Swaps in a minibinder against biotin carboxyl carrier protein

The target was the biotin carboxyl carrier protein of bacterial acetyl-CoA carboxylase.

Target sequence: MNIKKIEEVINLVKSNGVKRFKFKDNKSELELDFTEGVQSQGNASAPSQTVQSTNTSDEASTQSQNDSSNDSAQEIKSPMVGTFFLQDSKELTEPQIKVGDQIKSGDVIGYIEAMKVMNEVTSDFDGEVAEIVVDHGTNVEYDQVLVKVK

Starting minibinder: SNFEEEMLMRLARMAFFRLYNLIRRKFPDAEELKRKARELFKEFIEAYEAGLPFDELKKYLERLSDFSKELEAQ

All structures and binding effects described here were predicted by computation, not measured at the bench.

The first variant was F3M+M7I+F16E, all in binder helix 1. Phe3 and Met7 had rested against target residues including Ile6 and Phe23, and Phe16 against target Pro79. The change was predicted to hurt binding. No reliable bound arrangement emerged. Disturbed nonpolar packing was a plausible cause, but no single swap could be blamed.

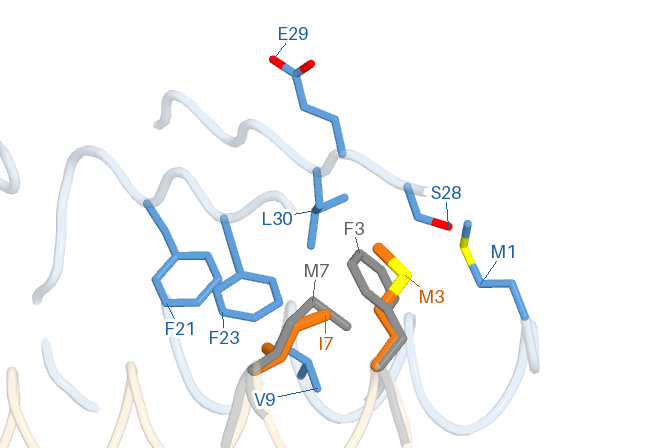
F3M and M7I overlaid on the earlier pose near target Met1, Val9, Phe21 and Phe23, with old side chains gray, new ones orange and target residues blue. Only one of the repeated predictions is pictured each time, with dashes for its possible hydrogen bonds; only those that persist from model to model count as bonds in the text.

M14R+R38W+F41M altered helices 1 and 2. Binder Met14 had touched target Val18, Phe21 and Gly106, Arg38 had hydrogen-bonded to target Tyr142, and Phe41 had lain against target Met80. The computed verdict was detrimental. The binder could not be placed with confidence. Putting a charge among the nonpolar neighbors of position 14 may have contributed, though that swap was not isolated.

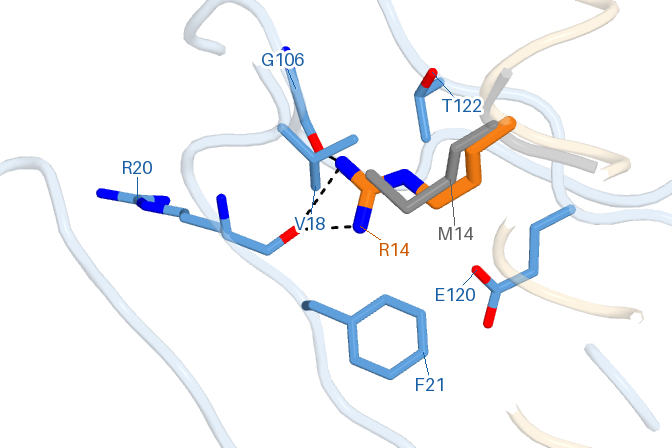
M14R near target Val18, Arg20, Phe21 and Glu120.

F3S+L11K+R13G replaced binder Phe3, beside target Ile6 and Phe23; Leu11, against target Leu12, Val13 and Phe21; and Arg13, against target Glu120. With these installed, the binder was expected to be inferior. Its position on the target was uncertain. Lysine in a hydrophobic patch or glycine within a helix could each have been costly.

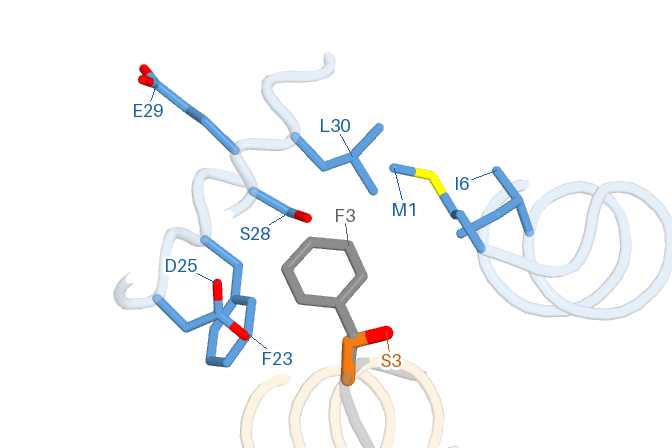
F3S overlaid on the earlier pose, with target Ile6, Phe23, Asp25 and Ser28.

E4Q+Y20W+K58H changed helices 1 and 3. Binder Glu4 had hydrogen-bonded to the backbone of target Asn2, Tyr20 had met target Pro79 and Asp143, and Lys58 had formed a salt bridge with target Glu8. Predicted binding worsened. The model gave no dependable complex, so loss of the salt bridge was only one candidate explanation.

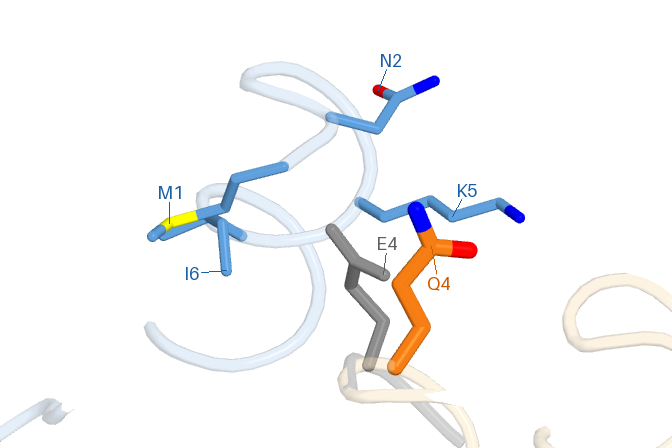
E4Q overlaid on the earlier pose, with target Met1, Asn2, Lys5 and Ile6.

M7Y replaced the binder methionine that sat among target Ile6, Val9, Phe21, Phe23 and Leu30. The swap was predicted to hurt binding, and no trustworthy pose resulted. Flexible methionine probably fitted this hydrophobic pocket better than a rigid ring with a polar tip, a reading also compatible with the earlier variant carrying branched isoleucine.

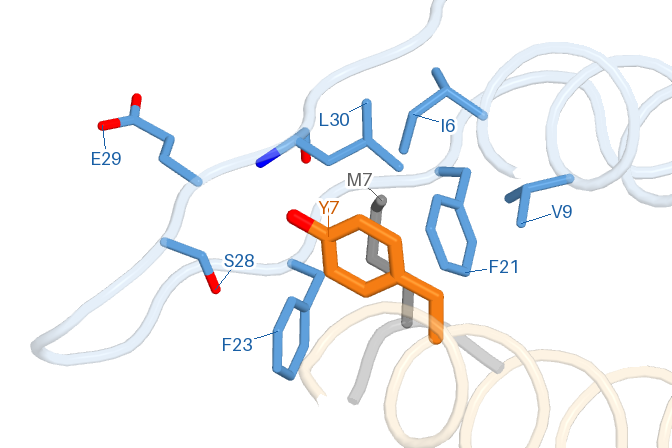
M7Y among target Ile6, Val9, Phe21, Phe23 and Leu30.

D55H, in helix 3, removed a negative charge lying near target Glu8. The swap was computed to be inconsequential, and the starting design remained the running best. Binder His55 made no lasting contact with the target, and the repulsion it relieved had presumably been minor.

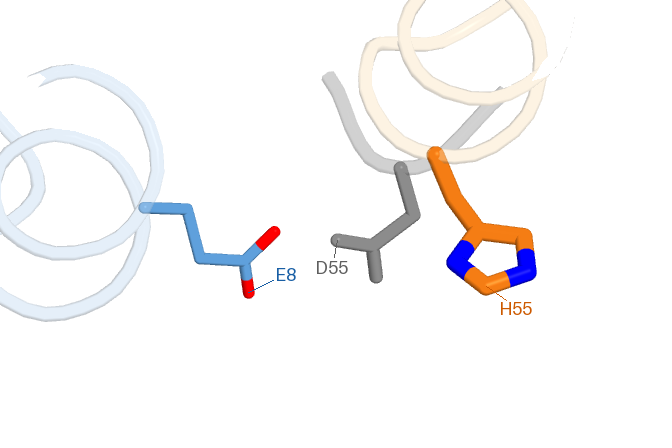
D55H beside target Glu8.

F3S was then tried alone, removing the ring that had touched target Met1, Ile6, Phe23, Asp25, Ser28 and Glu29. With it installed, the binder was predicted to be superior, and it became the running best. Binder Ser3 hydrogen-bonded to target Asp25 and Ser28, while binder Tyr20 gained a hydrogen bond to target Asp143. A small hydroxyl group seemed to suit this polar target loop better than a bulky ring. That also pointed to L11K or R13G as the trouble in the earlier combination.

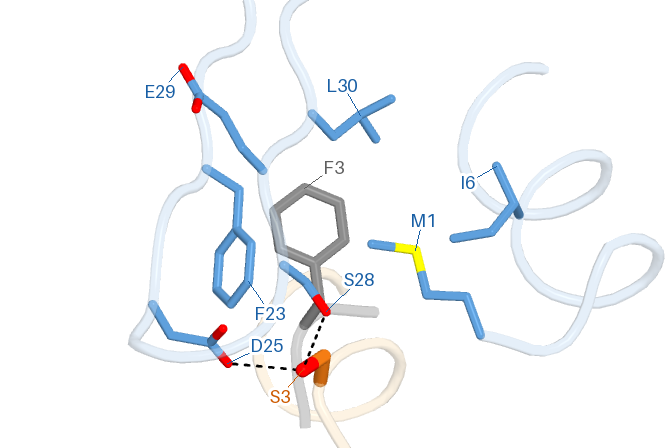
F3S with target Phe23, Asp25, Ser28 and Glu29.

R13L replaced a helix 1 arginine that, in the running best, hydrogen-bonded to target Asn119. Modelled binding improved, and the swap was carried forward with F3S. Binder Leu13 nestled against target Met80, Ala114, Val117 and Asn119, and binder Met9 reached target Met115. Covering this largely nonpolar surface apparently outweighed the polar contacts lost, which included the salt bridge from binder Arg10 to target Glu120.

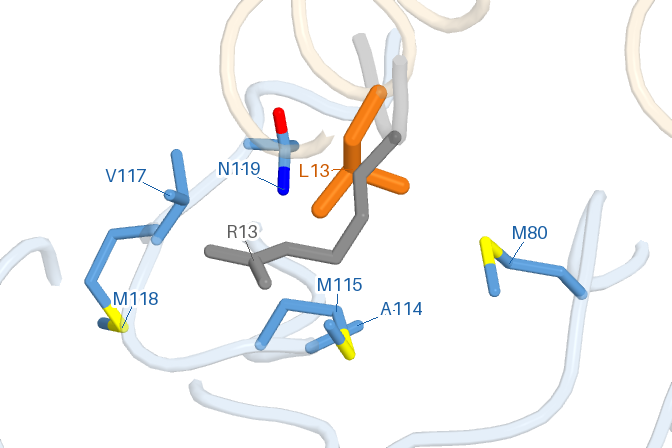
R13L with target Met80, Ala114, Val117 and Asn119.

K58H, by itself this time, replaced the helix 3 lysine that paired with target Glu8 and lay along target Leu12. The change was predicted to hurt binding severely. Binder His58 still touched target Glu8 but formed no salt bridge, and the bridge from binder Glu5 to target Lys5 also went, although binder Glu4 took it up. Histidine, shorter and mostly uncharged, probably could not supply lysine's reach and charge.

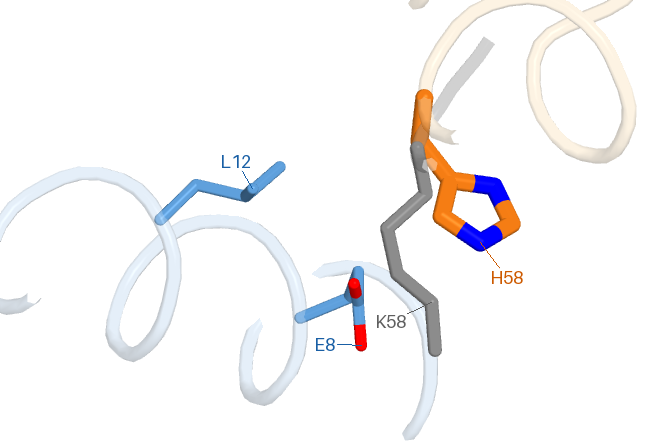
K58H with target Glu8 and Leu12.

S65H exchanged a helix 3 serine that hydrogen-bonded to target Asn16. The prediction came out detrimental. Binder His65 kept a bond to that residue and added one to the backbone of target Ser15, while binder Arg38 lost its bond to target Tyr142. The local contacts did not explain the decline.

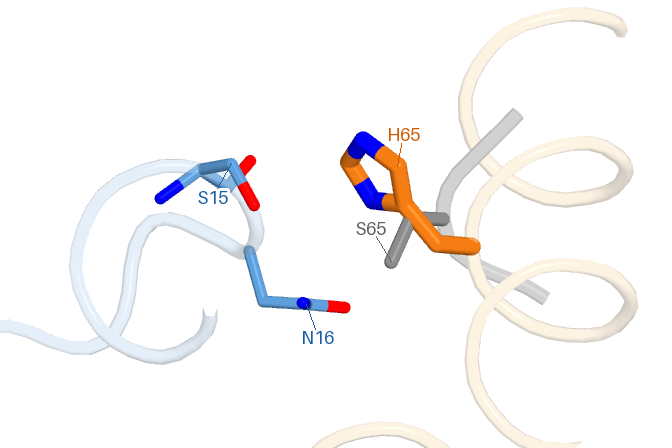
S65H with target Ser15 and Asn16.

E62F put a ring in helix 3 where glutamate had only grazed target Leu12. The resulting binder was expected to be inferior. Binder Phe62 did settle against that leucine, but binder Ser65 lost its hydrogen bond to target Asn16. The added packing may have been worth less than that bond and an exposed charge on the helix.

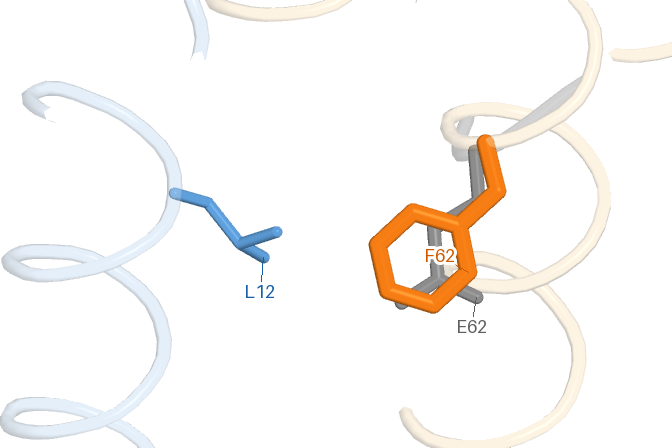
E62F beside target Leu12.

F17M changed a helix 1 residue that lay against target Pro79, Met80, Ile112 and Asn119. Predicted binding improved, and the swap joined F3S+R13L in the running best. Binder Met17 kept all those partners except Ile112, while binder Phe16 shifted from target Pro79 to Tyr142 and binder Met9 reached target Val117. A slimmer, flexible side chain may have let the helix seat more comfortably.

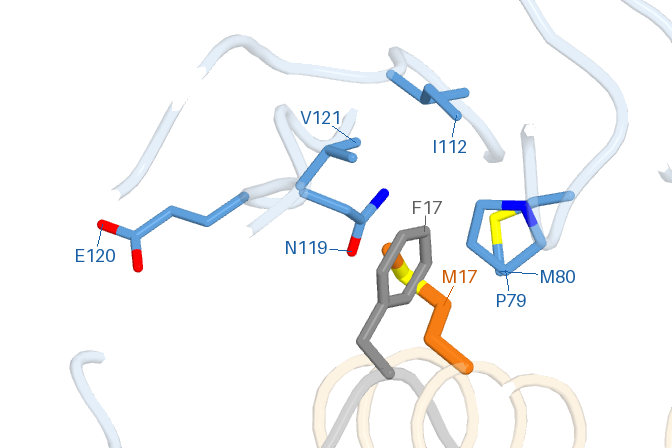
F17M with target Pro79, Met80, Ile112 and Asn119.

K42R swapped a helix 2 lysine that had no persistent contact with the target. The computed effect was inconsequential, and the swap was not kept. Arginine found no partner either, as seemed reasonable for a conservative change outside the interface.

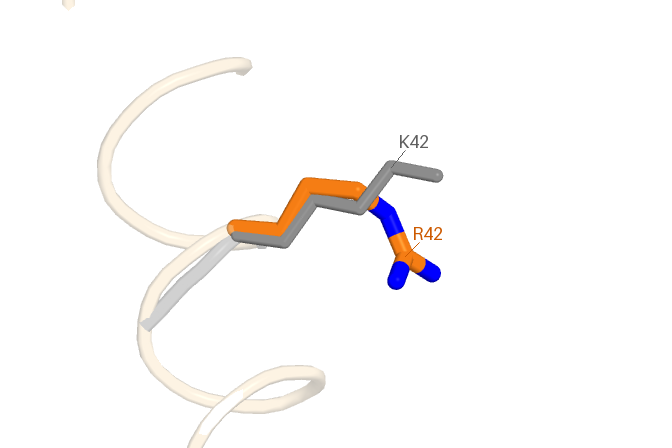
K42R, with no target residue near enough to be drawn.

L8P replaced a helix 1 leucine that only brushed target Val9 and Leu12. With proline installed, the binder was predicted to be far inferior, and no convincing complex was found. Proline lacks the backbone hydrogen that a helix needs, so the likely cause was distortion of the main binding helix more than the loss of a marginal contact.

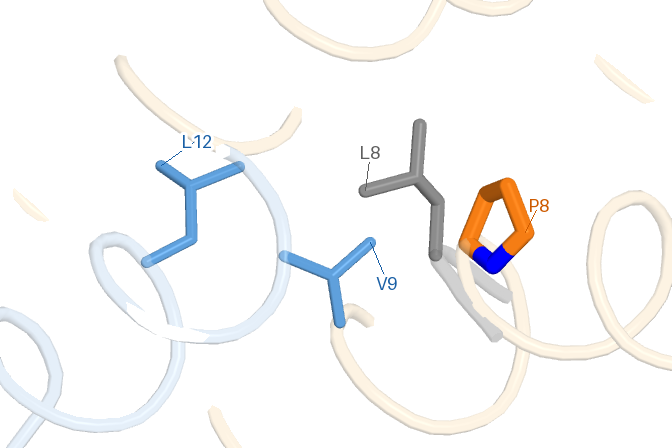
L8P overlaid on the earlier pose, with target Val9 and Leu12.

R10Q shortened and neutralized a helix 1 side chain lying across target Phe21, Phe23 and Val117. Predicted binding held steady, and the running best was unchanged. Binder Gln10 stayed against target Phe21 and hydrogen-bonded to the backbone of target Lys22, suggesting that a positive charge was dispensable here.

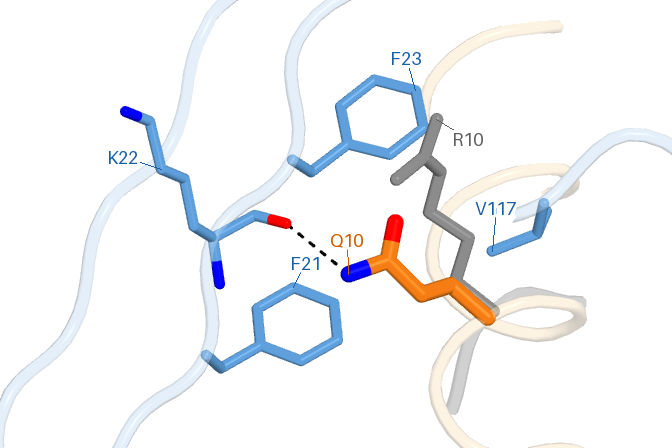
R10Q with target Phe21, Lys22, Phe23 and Val117.

M9R replaced a helix 1 methionine that touched target Met115 and Val117. The change was neutral for modelled binding and was not adopted on its own. Binder Arg9 hydrogen-bonded to the backbone of target Met115, apparently a roughly even trade for the lost packing.

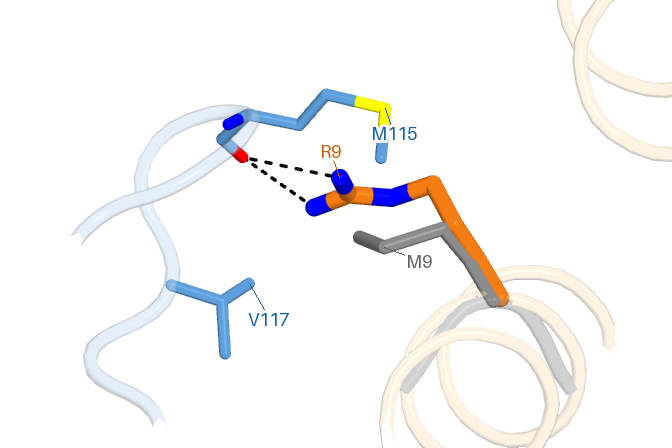
M9R with target Met115 and Val117.

F54W enlarged the helix 3 ring that rested on target Lys5, Glu8 and Val9. The computed verdict was detrimental. Binder Trp54 reached target Met1 and hydrogen-bonded to target Glu8, but binder Ser3 and Glu4 lost their bonds to target Ser28 and Asn2, respectively, as binder Glu4 found new ones. The larger ring may have nudged the target's N-terminal region into a poorer fit.

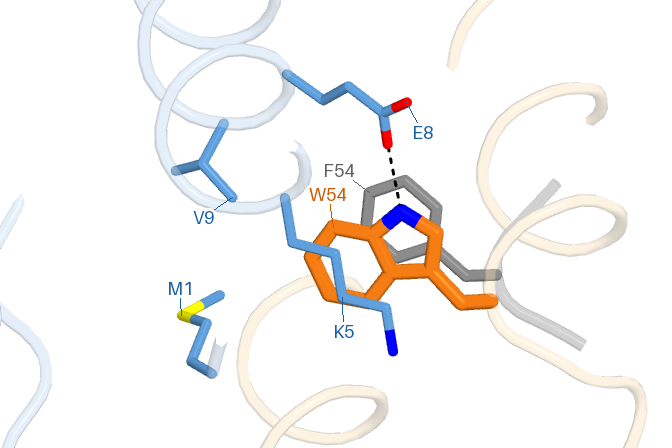
F54W with target Met1, Lys5, Glu8 and Val9.

M9R+R10Q+A15L combined swaps along helix 1. Binder Met9 had touched target Met115 and Val117, Arg10 had covered target Phe21, Phe23 and Val117, and Ala15 had scarcely reached target Asn16. With these installed, the binder was predicted to be superior, and all were kept. Arg9 bonded to the backbone of target Met115, Gln10 retained its predecessor's packing partners, and Leu15 leaned on target Asn16. Since M9R and R10Q had each been neutral alone, leucine's longer reach was a plausible source of the gain, but A15L was never isolated and the swaps may have acted together.

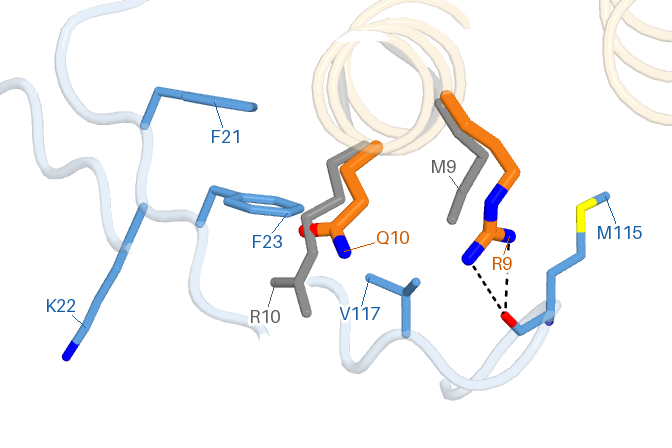
R10Q and M9R with target Phe21, Phe23, Met115 and Val117.

The best design overall carried F3S+M9R+R10Q+R13L+A15L+F17M. It was predicted to bind far better than the start, with a confidently modelled interface.

Final sequence: SNSEEEMLRQLALMLFMRLYNLIRRKFPDAEELKRKARELFKEFIEAYEAGLPFDELKKYLERLSDFSKELEAQ

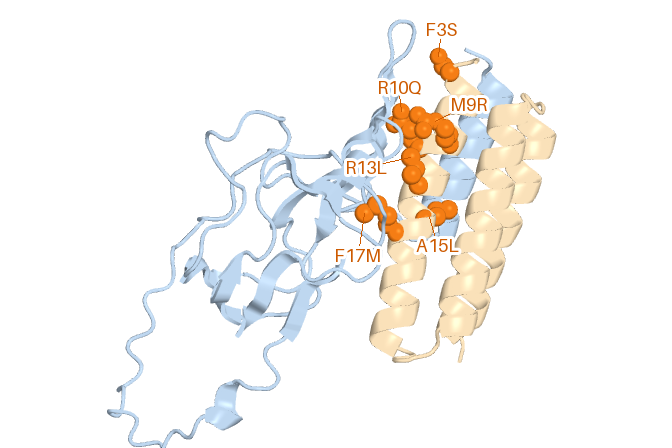
The whole final complex, with the target pale blue, the binder pale orange and side chains that differ from the start as orange spheres.

The predictions favored an unbroken helix 1 with nonpolar side chains facing two regions of the target. Binder Met7, Leu11 and Met14 covered the patch around target Val9, Leu12, Val18, Phe21 and Phe23. Binder Leu13, Phe16, Met17 and Tyr20, joined by Phe41 from helix 2, covered the area around target Pro79, Met80, Met115 and Tyr142. Leucine was preferred to arginine at binder position 13, and methionine to an aromatic ring at 7 and 17. Leu15 was favored in the company of Arg9 and Gln10.

At the edges, the predictions favored a small hydrogen-bonding residue at binder position 3, facing target Asp25 and Ser28, and a long positive side chain at 58, facing target Glu8. The best model also paired binder Arg24 and Lys34 with target Asp143, though neither was varied. The predictions disfavored proline within helix 1, histidine in place of binder Lys58, and the bulkier rings tried in place of binder Phe54, Glu62 and Ser65, even where those rings made additional local contacts.